# Editing a minibinder against a malvid UmuC domain-containing protein

A lone cysteine lies on one of the strands of this site, which belongs to a UmuC domain-containing protein from malvids and also takes in helices and loops. The binder is a 90-residue minibinder.

Target sequence: MPGFIACKLCPELIFVPTDFKKYNYYSDLTRKVFRNYDPNFMAASLDEAYLDITEVCRERGITSAEIAEELRSRVYEETGLTCSAGVAANRLLAKVLLDVS

Starting binder: ESYIYIRLSDDDDDDDDNVYPSSFTALVELSDGTILSMKIRTSDLITIGSDDDNEVSALFRRDGKWYLLTAREDDGKVSATIREIPFSQQ

Modelled complex:
């Protein structure tokens, strides 16, 4: 009875454990992709990250937009999930530019 | 320096402005307090930075006037303002 009542009164609690397992799985897959671009990337949450791609852009001789497109494609290939990306010379600015558009 | 902020989505919004936005539209406060909507190219922003990961400032120029973008993040929430700088127009 107590567990049934808790599930009925708190349906989000049941979804939260299931959603965490799903997000953890996809987060692990995407983090393997991220390390190819910035081995010290910053995971802001299970579904958000900041990457410093200065060195990869320099090493490959391509633009940050081209790296971002490749990164999004590889994430899709590995997870089947799409992602949004902002690109800028500063971490917070990259997020700001994505959020305001 | 070049950074990417990336966010996973259950749904690709298929809005072409949400992928490496080359421009964005924002409300801009002019020096007289008037608020206008402006489309701003991201390549026109000149980051002037801050010493702090929670704040950023950038400049851009349009029609002979300068504008200052300031942005702040508090608990994952971003707020930003764009205001005219009264340099050569004063």
């Amino acid at each position: 009875m107590p567990g049934f009542i808790a599930c009925k009164l708190c349906p989000e609690l049941i979804f939260v454990p299931t959603d965490f397992k799903k997000y953890n799985y996809y987060s692990d897959l995407t983090r393997k992709v991220f390390r190819n671009y910035d081995p010290n990337f910053m995971a802001a949450s299970l579904d958000e990250a900041y990457l410093d791609i200065t060195e990869v852009c320099r090493e490959r001789g391509i633009t940050s937009a081209e790296i971002a497109e490749e990164l999004r494609s590889r994430v899709y290939e590995e997870t089947g999930l799409t992602c949004s990306a902002g690109v800028a010379a500063n971490r917070l600015l990259a997020k700001v530019l994505l959020d305001v558009s | 320096e070049s950074y990417i902020y990336i966010r996973l989505s259950d749904d690709d919004d298929d809005d072409d402005d949400n992928v490496y936005p080359s421009s964005f539209t924002a409300l801009v406060e002019l020096s007289d307090g008037t608020i206008l909507s402006m489309k701003i190219r991201t390549s026109d922003l000149i980051t002037i930075g801050s010493d702090d990961d929670n704040e950023v400032s950038a400049l851009f120029r349009r029609d002979g006037k300068w504008y200052l973008l300031t942005a702040r993040e508090d608990d994952g929430k971003v707020s930003a303002t764009i205001r005219e700088i009264p340099f050569s127009q004063q």

All structures here are computed, as is every verdict on whether binding improves, weakens or holds. Each candidate edits the binder and is compared with the working design, the best so far. At first that is the starting binder, which has no reliably modelled position on the target.

## Candidate 1: L8Y and T25H

With L8Y in the binder's first strand and T25H in its third, predicted affinity is lower. Neither design docks convincingly, so contacts cannot explain the difference. The edits are dropped.

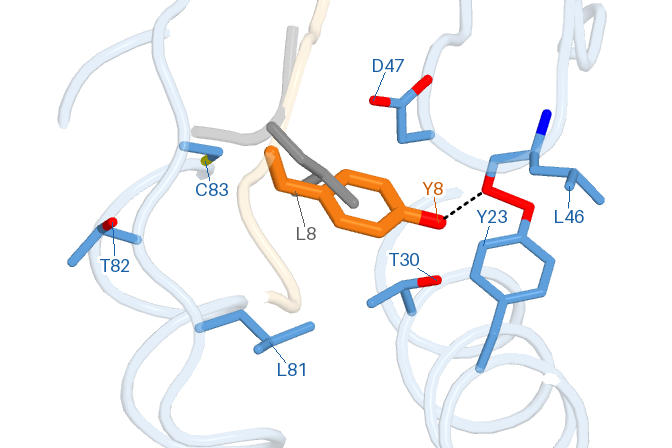
L8Y near target Thr30, Asp47 and Cys83, with the old side chain gray, the new one orange and target residues blue. Only one of the repeated predictions is pictured each time, with dashes for its possible hydrogen bonds; only those that persist from model to model count as bonds in the text.

## Candidate 2: I4K and T25M

I4K and T25M, in the same two strands, lower predicted affinity. Lysine puts a charge where a hydrophobic side chain was, but without a trustworthy complex the cause stays open. The starting binder remains the working design.

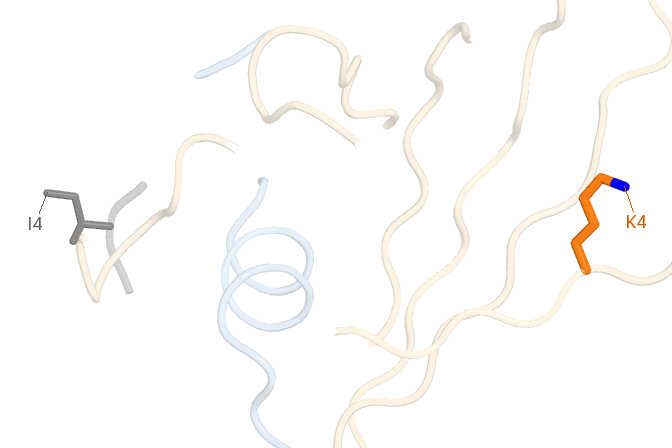
I4K, with the old binder laid onto the new pose and no target residue close enough to draw.

## Candidate 3: S2L and P21R

Combining S2L, in the N-terminal loop, with P21R, in the second strand, gives far higher predicted affinity. A well-defined complex appears. Binder Leu2 rests against target Ile53, and its backbone hydrogen-bonds to Ile53 and Thr54. Binder Arg21 pairs its backbone with target Ala85 and Val87, lies against Leu97 and Leu98, and hydrogen-bonds to the Leu97 backbone.

Proline has no amide hydrogen to donate, so replacing it plausibly allows strand pairing, though either edit could be responsible. This becomes the working design.

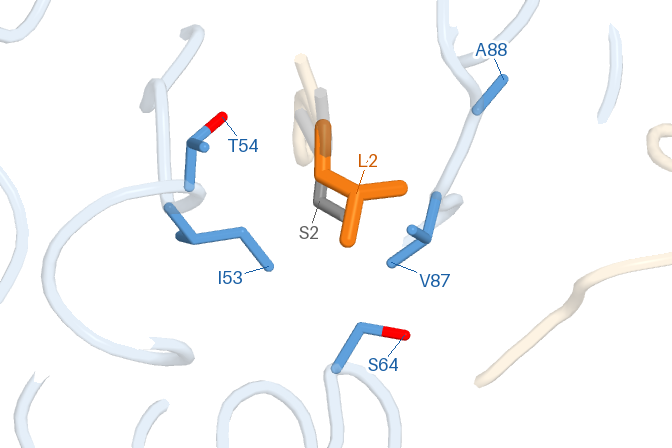
S2L beside target Ile53, Thr54 and Val87.

## Candidate 4: Y3F and T47R

Predicted affinity is lower after Y3F and T47R. Binder Phe3, in the first strand, keeps the tyrosine's packing on target Asp52, Ala89, Asn90 and Arg91 and its backbone pairing with Ala88. In a binder loop, Thr47 grazes target Leu93, whereas Arg47 finds no stable partner. Binder Arg7 and Phe24 also lose their packing on target Glu48 and Val96, respectively. These small shifts single out neither edit, and both are discarded.

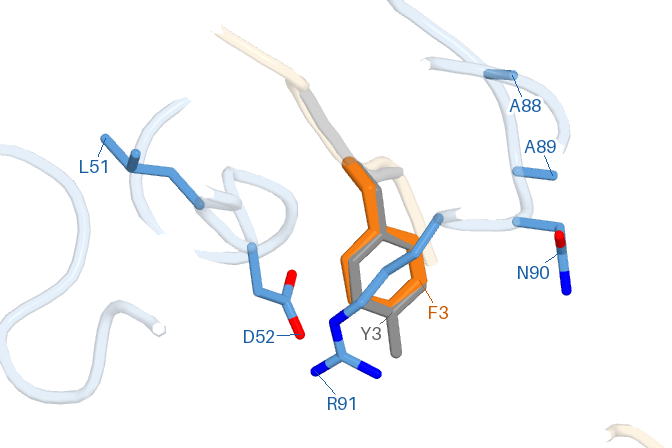
Y3F among target Asp52, Ala89, Asn90 and Arg91.

## Candidate 5: T42F and A80I

T42F in a loop and A80I in the seventh strand yield lower predicted affinity. Binder Phe42 keeps the threonine's contact with target Ala88 but trades Leu97 for Ala89. Binder Ile80 packs against target Val96 and Val100, where alanine only brushed Val100. Binder Phe24 also reaches Val100, while Arg7 slips off target Glu48. Added hydrophobic contact is no guarantee of a gain, and the working design stands.

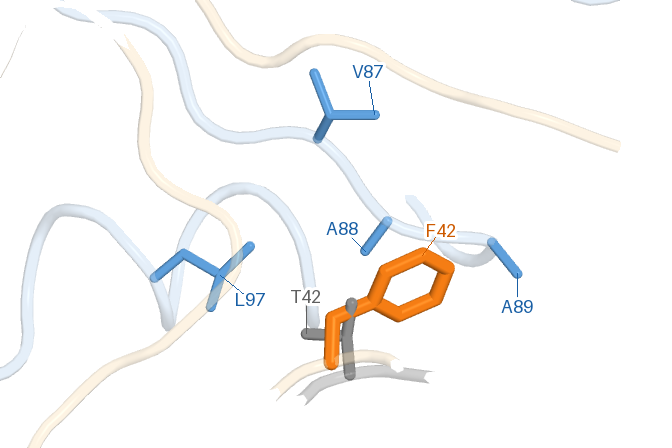
T42F near target Ala88, Ala89 and Leu97.

## Candidate 6: R21F and A71K

When R21F accompanies A71K, predicted affinity is far lower. The complex can no longer be modelled with confidence. Phenylalanine cannot make the side-chain hydrogen bonds available to binder Arg21, and lysine brings length and charge to the sixth strand, where binder Ala71 sits against target Leu92. Either mismatch could be the cause, and neither edit is kept.

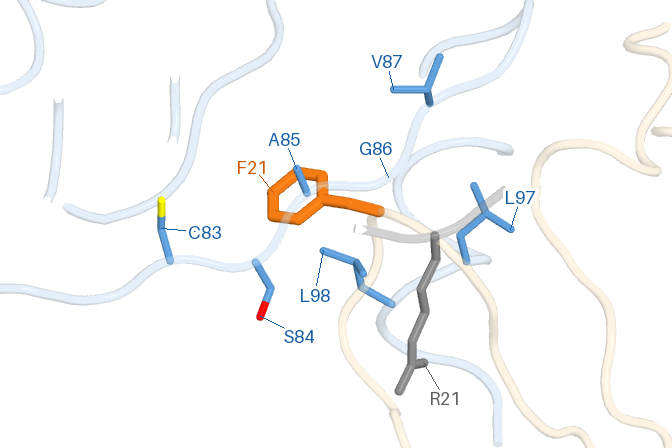
R21F, laid onto the earlier design's pose, near target Ala85, Val87, Leu97 and Leu98.

## Candidate 7: L8V and E73D

L8V and E73D leave predicted affinity essentially unchanged. Binder Val8 retains the leucine's backbone pairing with target Asp47 and its packing on Thr30, while exchanging packing on Asp47 for Leu81 and Cys83. In the sixth strand, binder Asp73 preserves the glutamate's salt bridge to target Lys95. Shorter side chains of the same chemistry seem tolerated, but the working design keeps the originals.

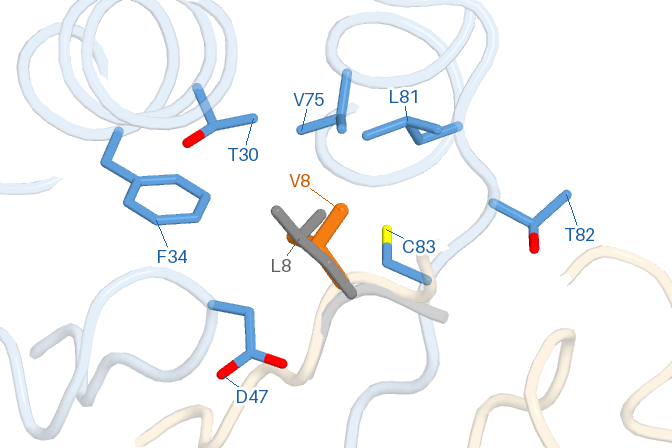
L8V among target Thr30, Asp47, Leu81 and Cys83.

## Candidate 8: I4Y and R7I

Two first-strand edits, I4Y and R7I, bring far lower predicted affinity. The binder's placement becomes uncertain. In the working design, binder Ile4 pairs with the backbone of target Leu51 and nestles among Ile53, Ala68, Leu71 and Val87, a pocket that tyrosine may overfill. Binder Arg7 forms a salt bridge with target Asp99, which isoleucine cannot do. Both edits are set aside.

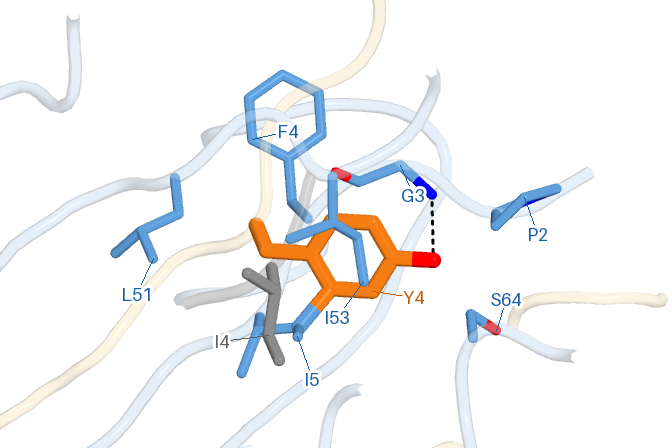
I4Y near target Phe4, Ile5, Leu51 and Ile53.

## Candidate 9: R7H and F24W

Predicted affinity is far lower with R7H and F24W. No dependable complex remains. Histidine is shorter than arginine and usually neutral, so it is a poor stand-in opposite target Asp99. In the third strand, tryptophan may be too large where binder Phe24 meets target Val96 and Leu97. The working design is unchanged.

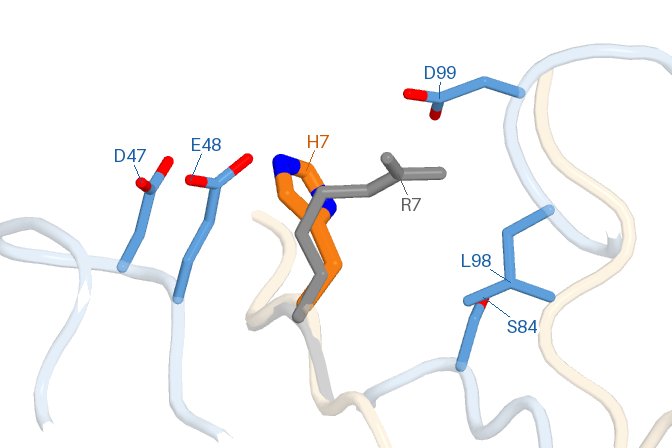
R7H near target Glu48, Ser84 and Asp99.

## Candidate 10: L2A, R7E, V56A and L69F

Together, L2A, R7E, V56A and L69F make predicted affinity far lower. The model again fails to place the binder firmly. Glutamate at binder position 7 would face the like charge of target Asp99. The alanines trim side chains that touch the target: Leu2 at its Ile53, and Val56 at its Asn90, Leu92 and Leu93. Phenylalanine enlarges binder Leu69, which only skims target Leu93. The causes cannot be separated, and all four edits are dropped.

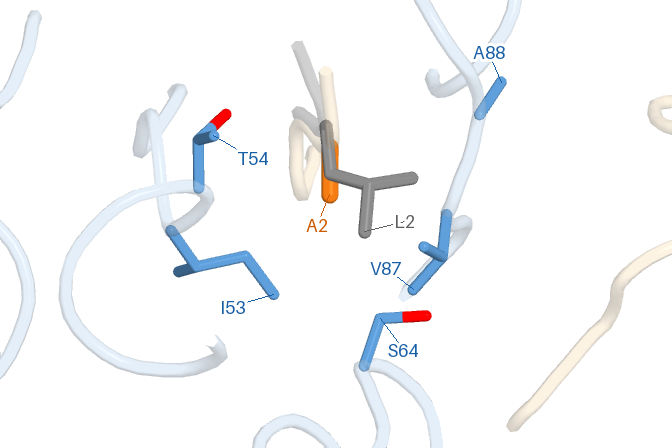
L2A beside target Ile53 and Thr54.

## Candidate 11: L2V and N54K

The loop edits L2V and N54K give higher predicted affinity. Binder Val2 keeps the leucine's packing on target Ile53 and its backbone bonds to Ile53 and Thr54. Binder Lys54, like the asparagine, hardly reaches target Leu92. The contacts do not account for the gain. Both edits enter the working design.

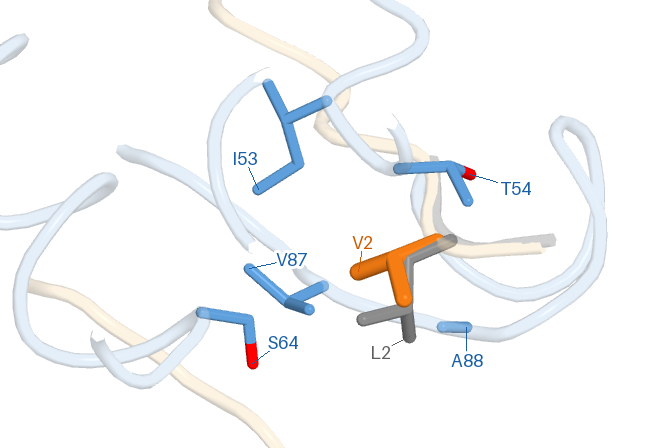
L2V next to target Ile53, Thr54 and Val87.

## Candidate 12: Y5I and T25I

For Y5I with T25I, predicted affinity is far lower. The defined binding mode disappears. Binder Tyr5, in the first strand, pairs with the backbone of target Gly86, hydrogen-bonds to Glu48, and packs against Glu48, Tyr50, Ala94, Lys95 and Leu98. Isoleucine has neither its ring nor its hydroxyl. Binder Thr25 only grazes target Val100 and Ser101, so Y5I is the likelier cause, though it is not tested alone. Neither edit is retained.

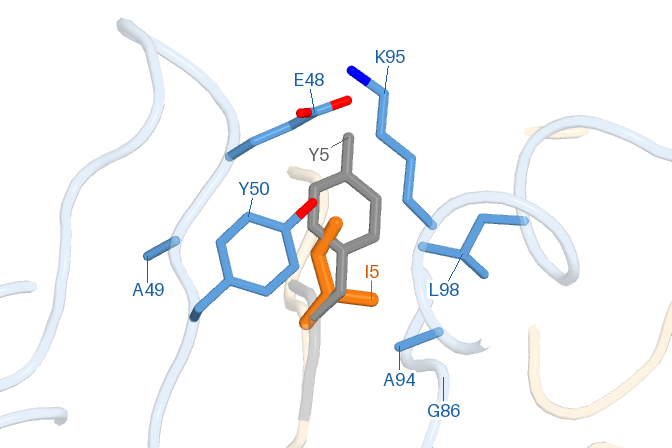
Y5I among target Glu48, Tyr50, Lys95 and Leu98.

## Candidate 13: D10Y, D12A, D17N and K77R

Predicted affinity is higher with D10Y, D12A, D17N and K77R. In the loop after the binder's first strand, Asp10 only brushes target Tyr23. Its replacement, Tyr10, packs against Tyr23, Tyr26, Leu46, Asp47 and Leu81 and hydrogen-bonds to the Leu46 backbone. An aromatic ring plausibly suits this largely hydrophobic patch better than a carboxylate.

Binder Asp17 makes a backbone hydrogen bond to target Ser84, whereas Asn17 bonds with Thr82, Cys83 and Ser84. Binder Asn18 gains a hydrogen bond to target Arg72, though Arg7 loses its packing on Glu48. Binder positions 12 and 77 make no lasting contact before or after. All four edits are carried forward and share the credit.

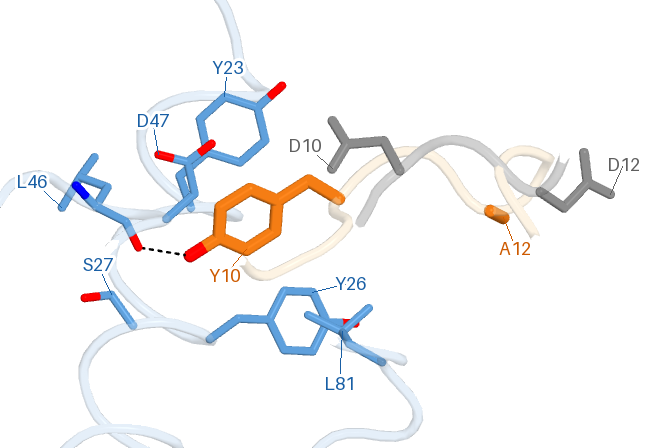
D10Y and D12A, with target Tyr23, Tyr26, Leu46, Asp47 and Leu81.

## Candidate 14: V2T and I6A

After V2T and I6A, predicted affinity is about the same. Binder Thr2 reproduces the valine's contacts. In the first strand, binder Ala6 keeps the isoleucine's backbone pairing with target Ala49 and its contact with Phe34, but loses Leu71, Cys83 and Ala85. Binder Ile4 also leaves target Val87, while Asn17 adds a backbone bond to target Ser84. The preserved pairing may explain why so much lost packing is tolerated. The working design stays as it is.

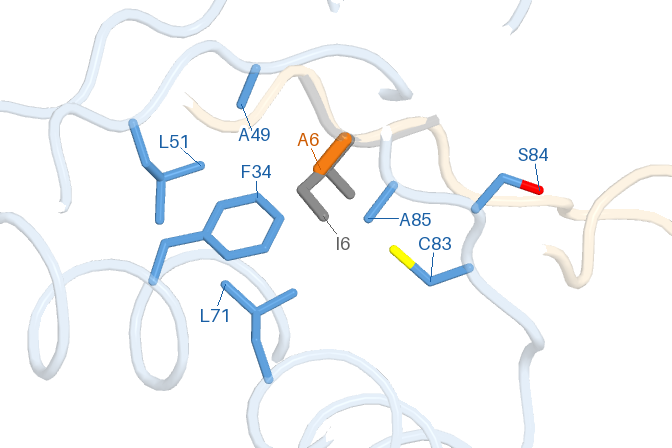
I6A facing target Phe34, Ala49, Leu71 and Cys83.

## Candidate 15: N17T and R21V

N17T and R21V result in far lower predicted affinity. Binder Thr17 merely rests on target Thr82, without the asparagine's hydrogen bonds. Binder Val21 touches target Ala65 and Val87 but gives up the backbone pairing with Ala85 and Val87 and the packing on Leu97 and Leu98. Binder Asn18 also loses target Arg72 and Thr82. New packing by binder Val19 and Phe24 apparently cannot offset the lost hydrogen bonds, and the edits are dropped.

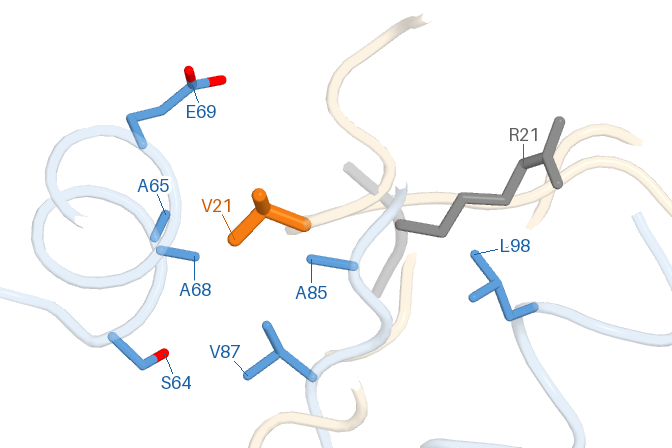
R21V near target Ala65, Ala85, Val87 and Leu98.

## Candidate 16: D53L and V78A

With D53L in a loop and V78A in the seventh strand, predicted affinity is higher. Binder Leu53 gives up the aspartate's salt bridge to target Arg91, yet still packs against it and adds Met42 and Tyr50. Binder Asp51 takes over the salt bridge and hydrogen-bonds to target Asn90.

Binder Ala78 loses the valine's contact with target Leu92, keeps Lys95, Val96 and Asp99, and gains a backbone hydrogen bond to Asp99, perhaps because it can sit closer. Binder Phe24 also reaches target Val100. Either edit may drive the gain, and both join the working design.

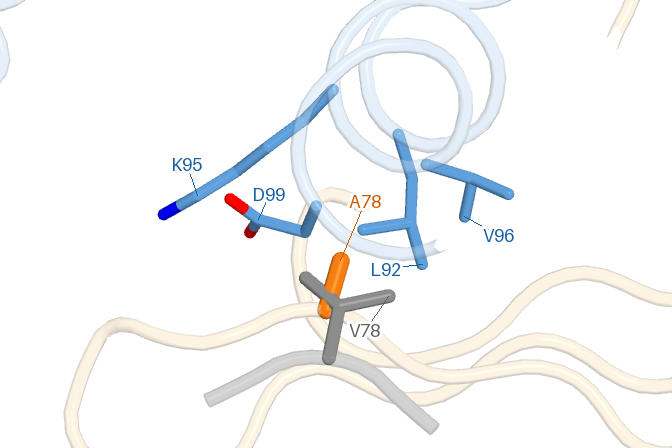
V78A beside target Leu92, Lys95, Val96 and Asp99.

## Candidate 17: E1K, R7L, L53F and V56L

The set E1K, R7L, L53F and V56L has far lower predicted affinity. Binder Lys1 gains a salt bridge to target Asp52, and Phe53 keeps the leucine's partners. Binder Leu7 still pairs with target Ser84 and now touches Asp47, but loses the arginine's bonds to Leu98 and Asp99. In the fifth strand, binder Leu56 keeps target Asn90 but loses Leu92 and Leu93. Binder Leu8 and Phe24 shed packing too. These losses probably outweigh the new salt bridge, and the edits are discarded.

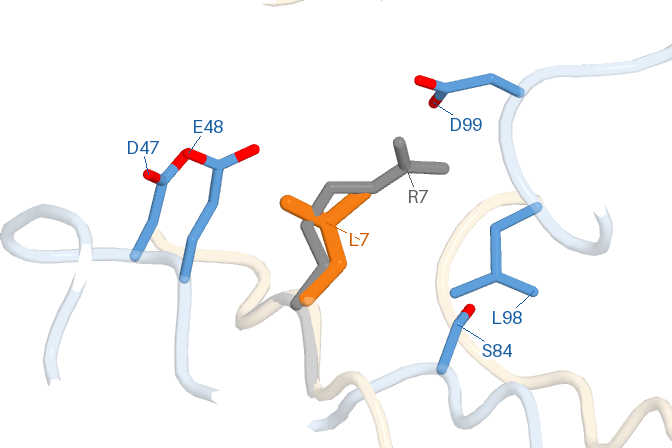
R7L near target Asp47, Ser84, Leu98 and Asp99.

## What this target wants from a binder

Candidate 16 is the best design overall, with a confidently modelled interface and far higher predicted affinity than the start.

Final binder: EVYIYIRLSYDADDDDNNVYRSSFTALVELSDGTILSMKIRTSDLITIGSDDLKEVSALFRRDGKWYLLTAREDDGRASATIREIPFSQQ

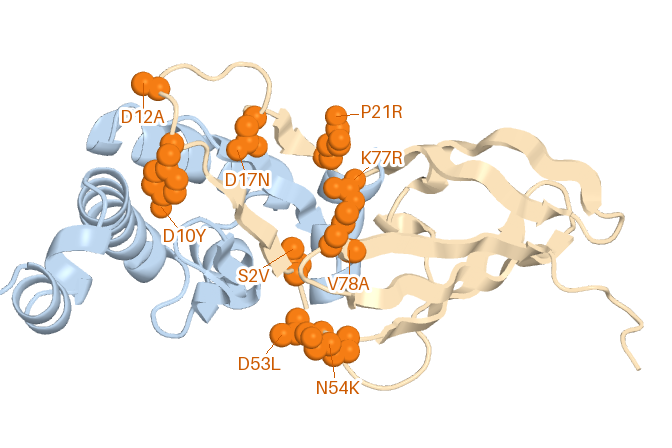
The final complex, with the target pale blue, the binder pale orange and side chains that differ from the start as orange spheres.

The predictions favor an interface built on backbone pairing. Binder residues 2 to 9 run between target stretches Asp47 to Ile53 and Thr82 to Ala88, and binder residues 17 to 21 also pair with the latter stretch.

On that framework, they favor binder Ile4 in its hydrophobic pocket, Tyr5 by target Glu48 and Tyr50, and Arg7 opposite target Asp99. Binder Tyr10 suits the patch around target Tyr23 and Tyr26, while Asn17 and Arg21 support the strand pairing. Around the target helix from Arg91 to Val100, the preferred binder combination is hydrophobic Phe24, Leu53 and Val56, a small Ala78, and acidic residues at 51 and 73 facing target Arg91 and Lys95. Binder positions 2, 6 and 8 appear more forgiving.

The predictions argue against replacing binder Arg7 or Arg21, removing the Tyr5 ring, or adding bulk at positions 4, 24 and 42. Because every candidate carries several edits, each of these preferences remains an inference from combinations.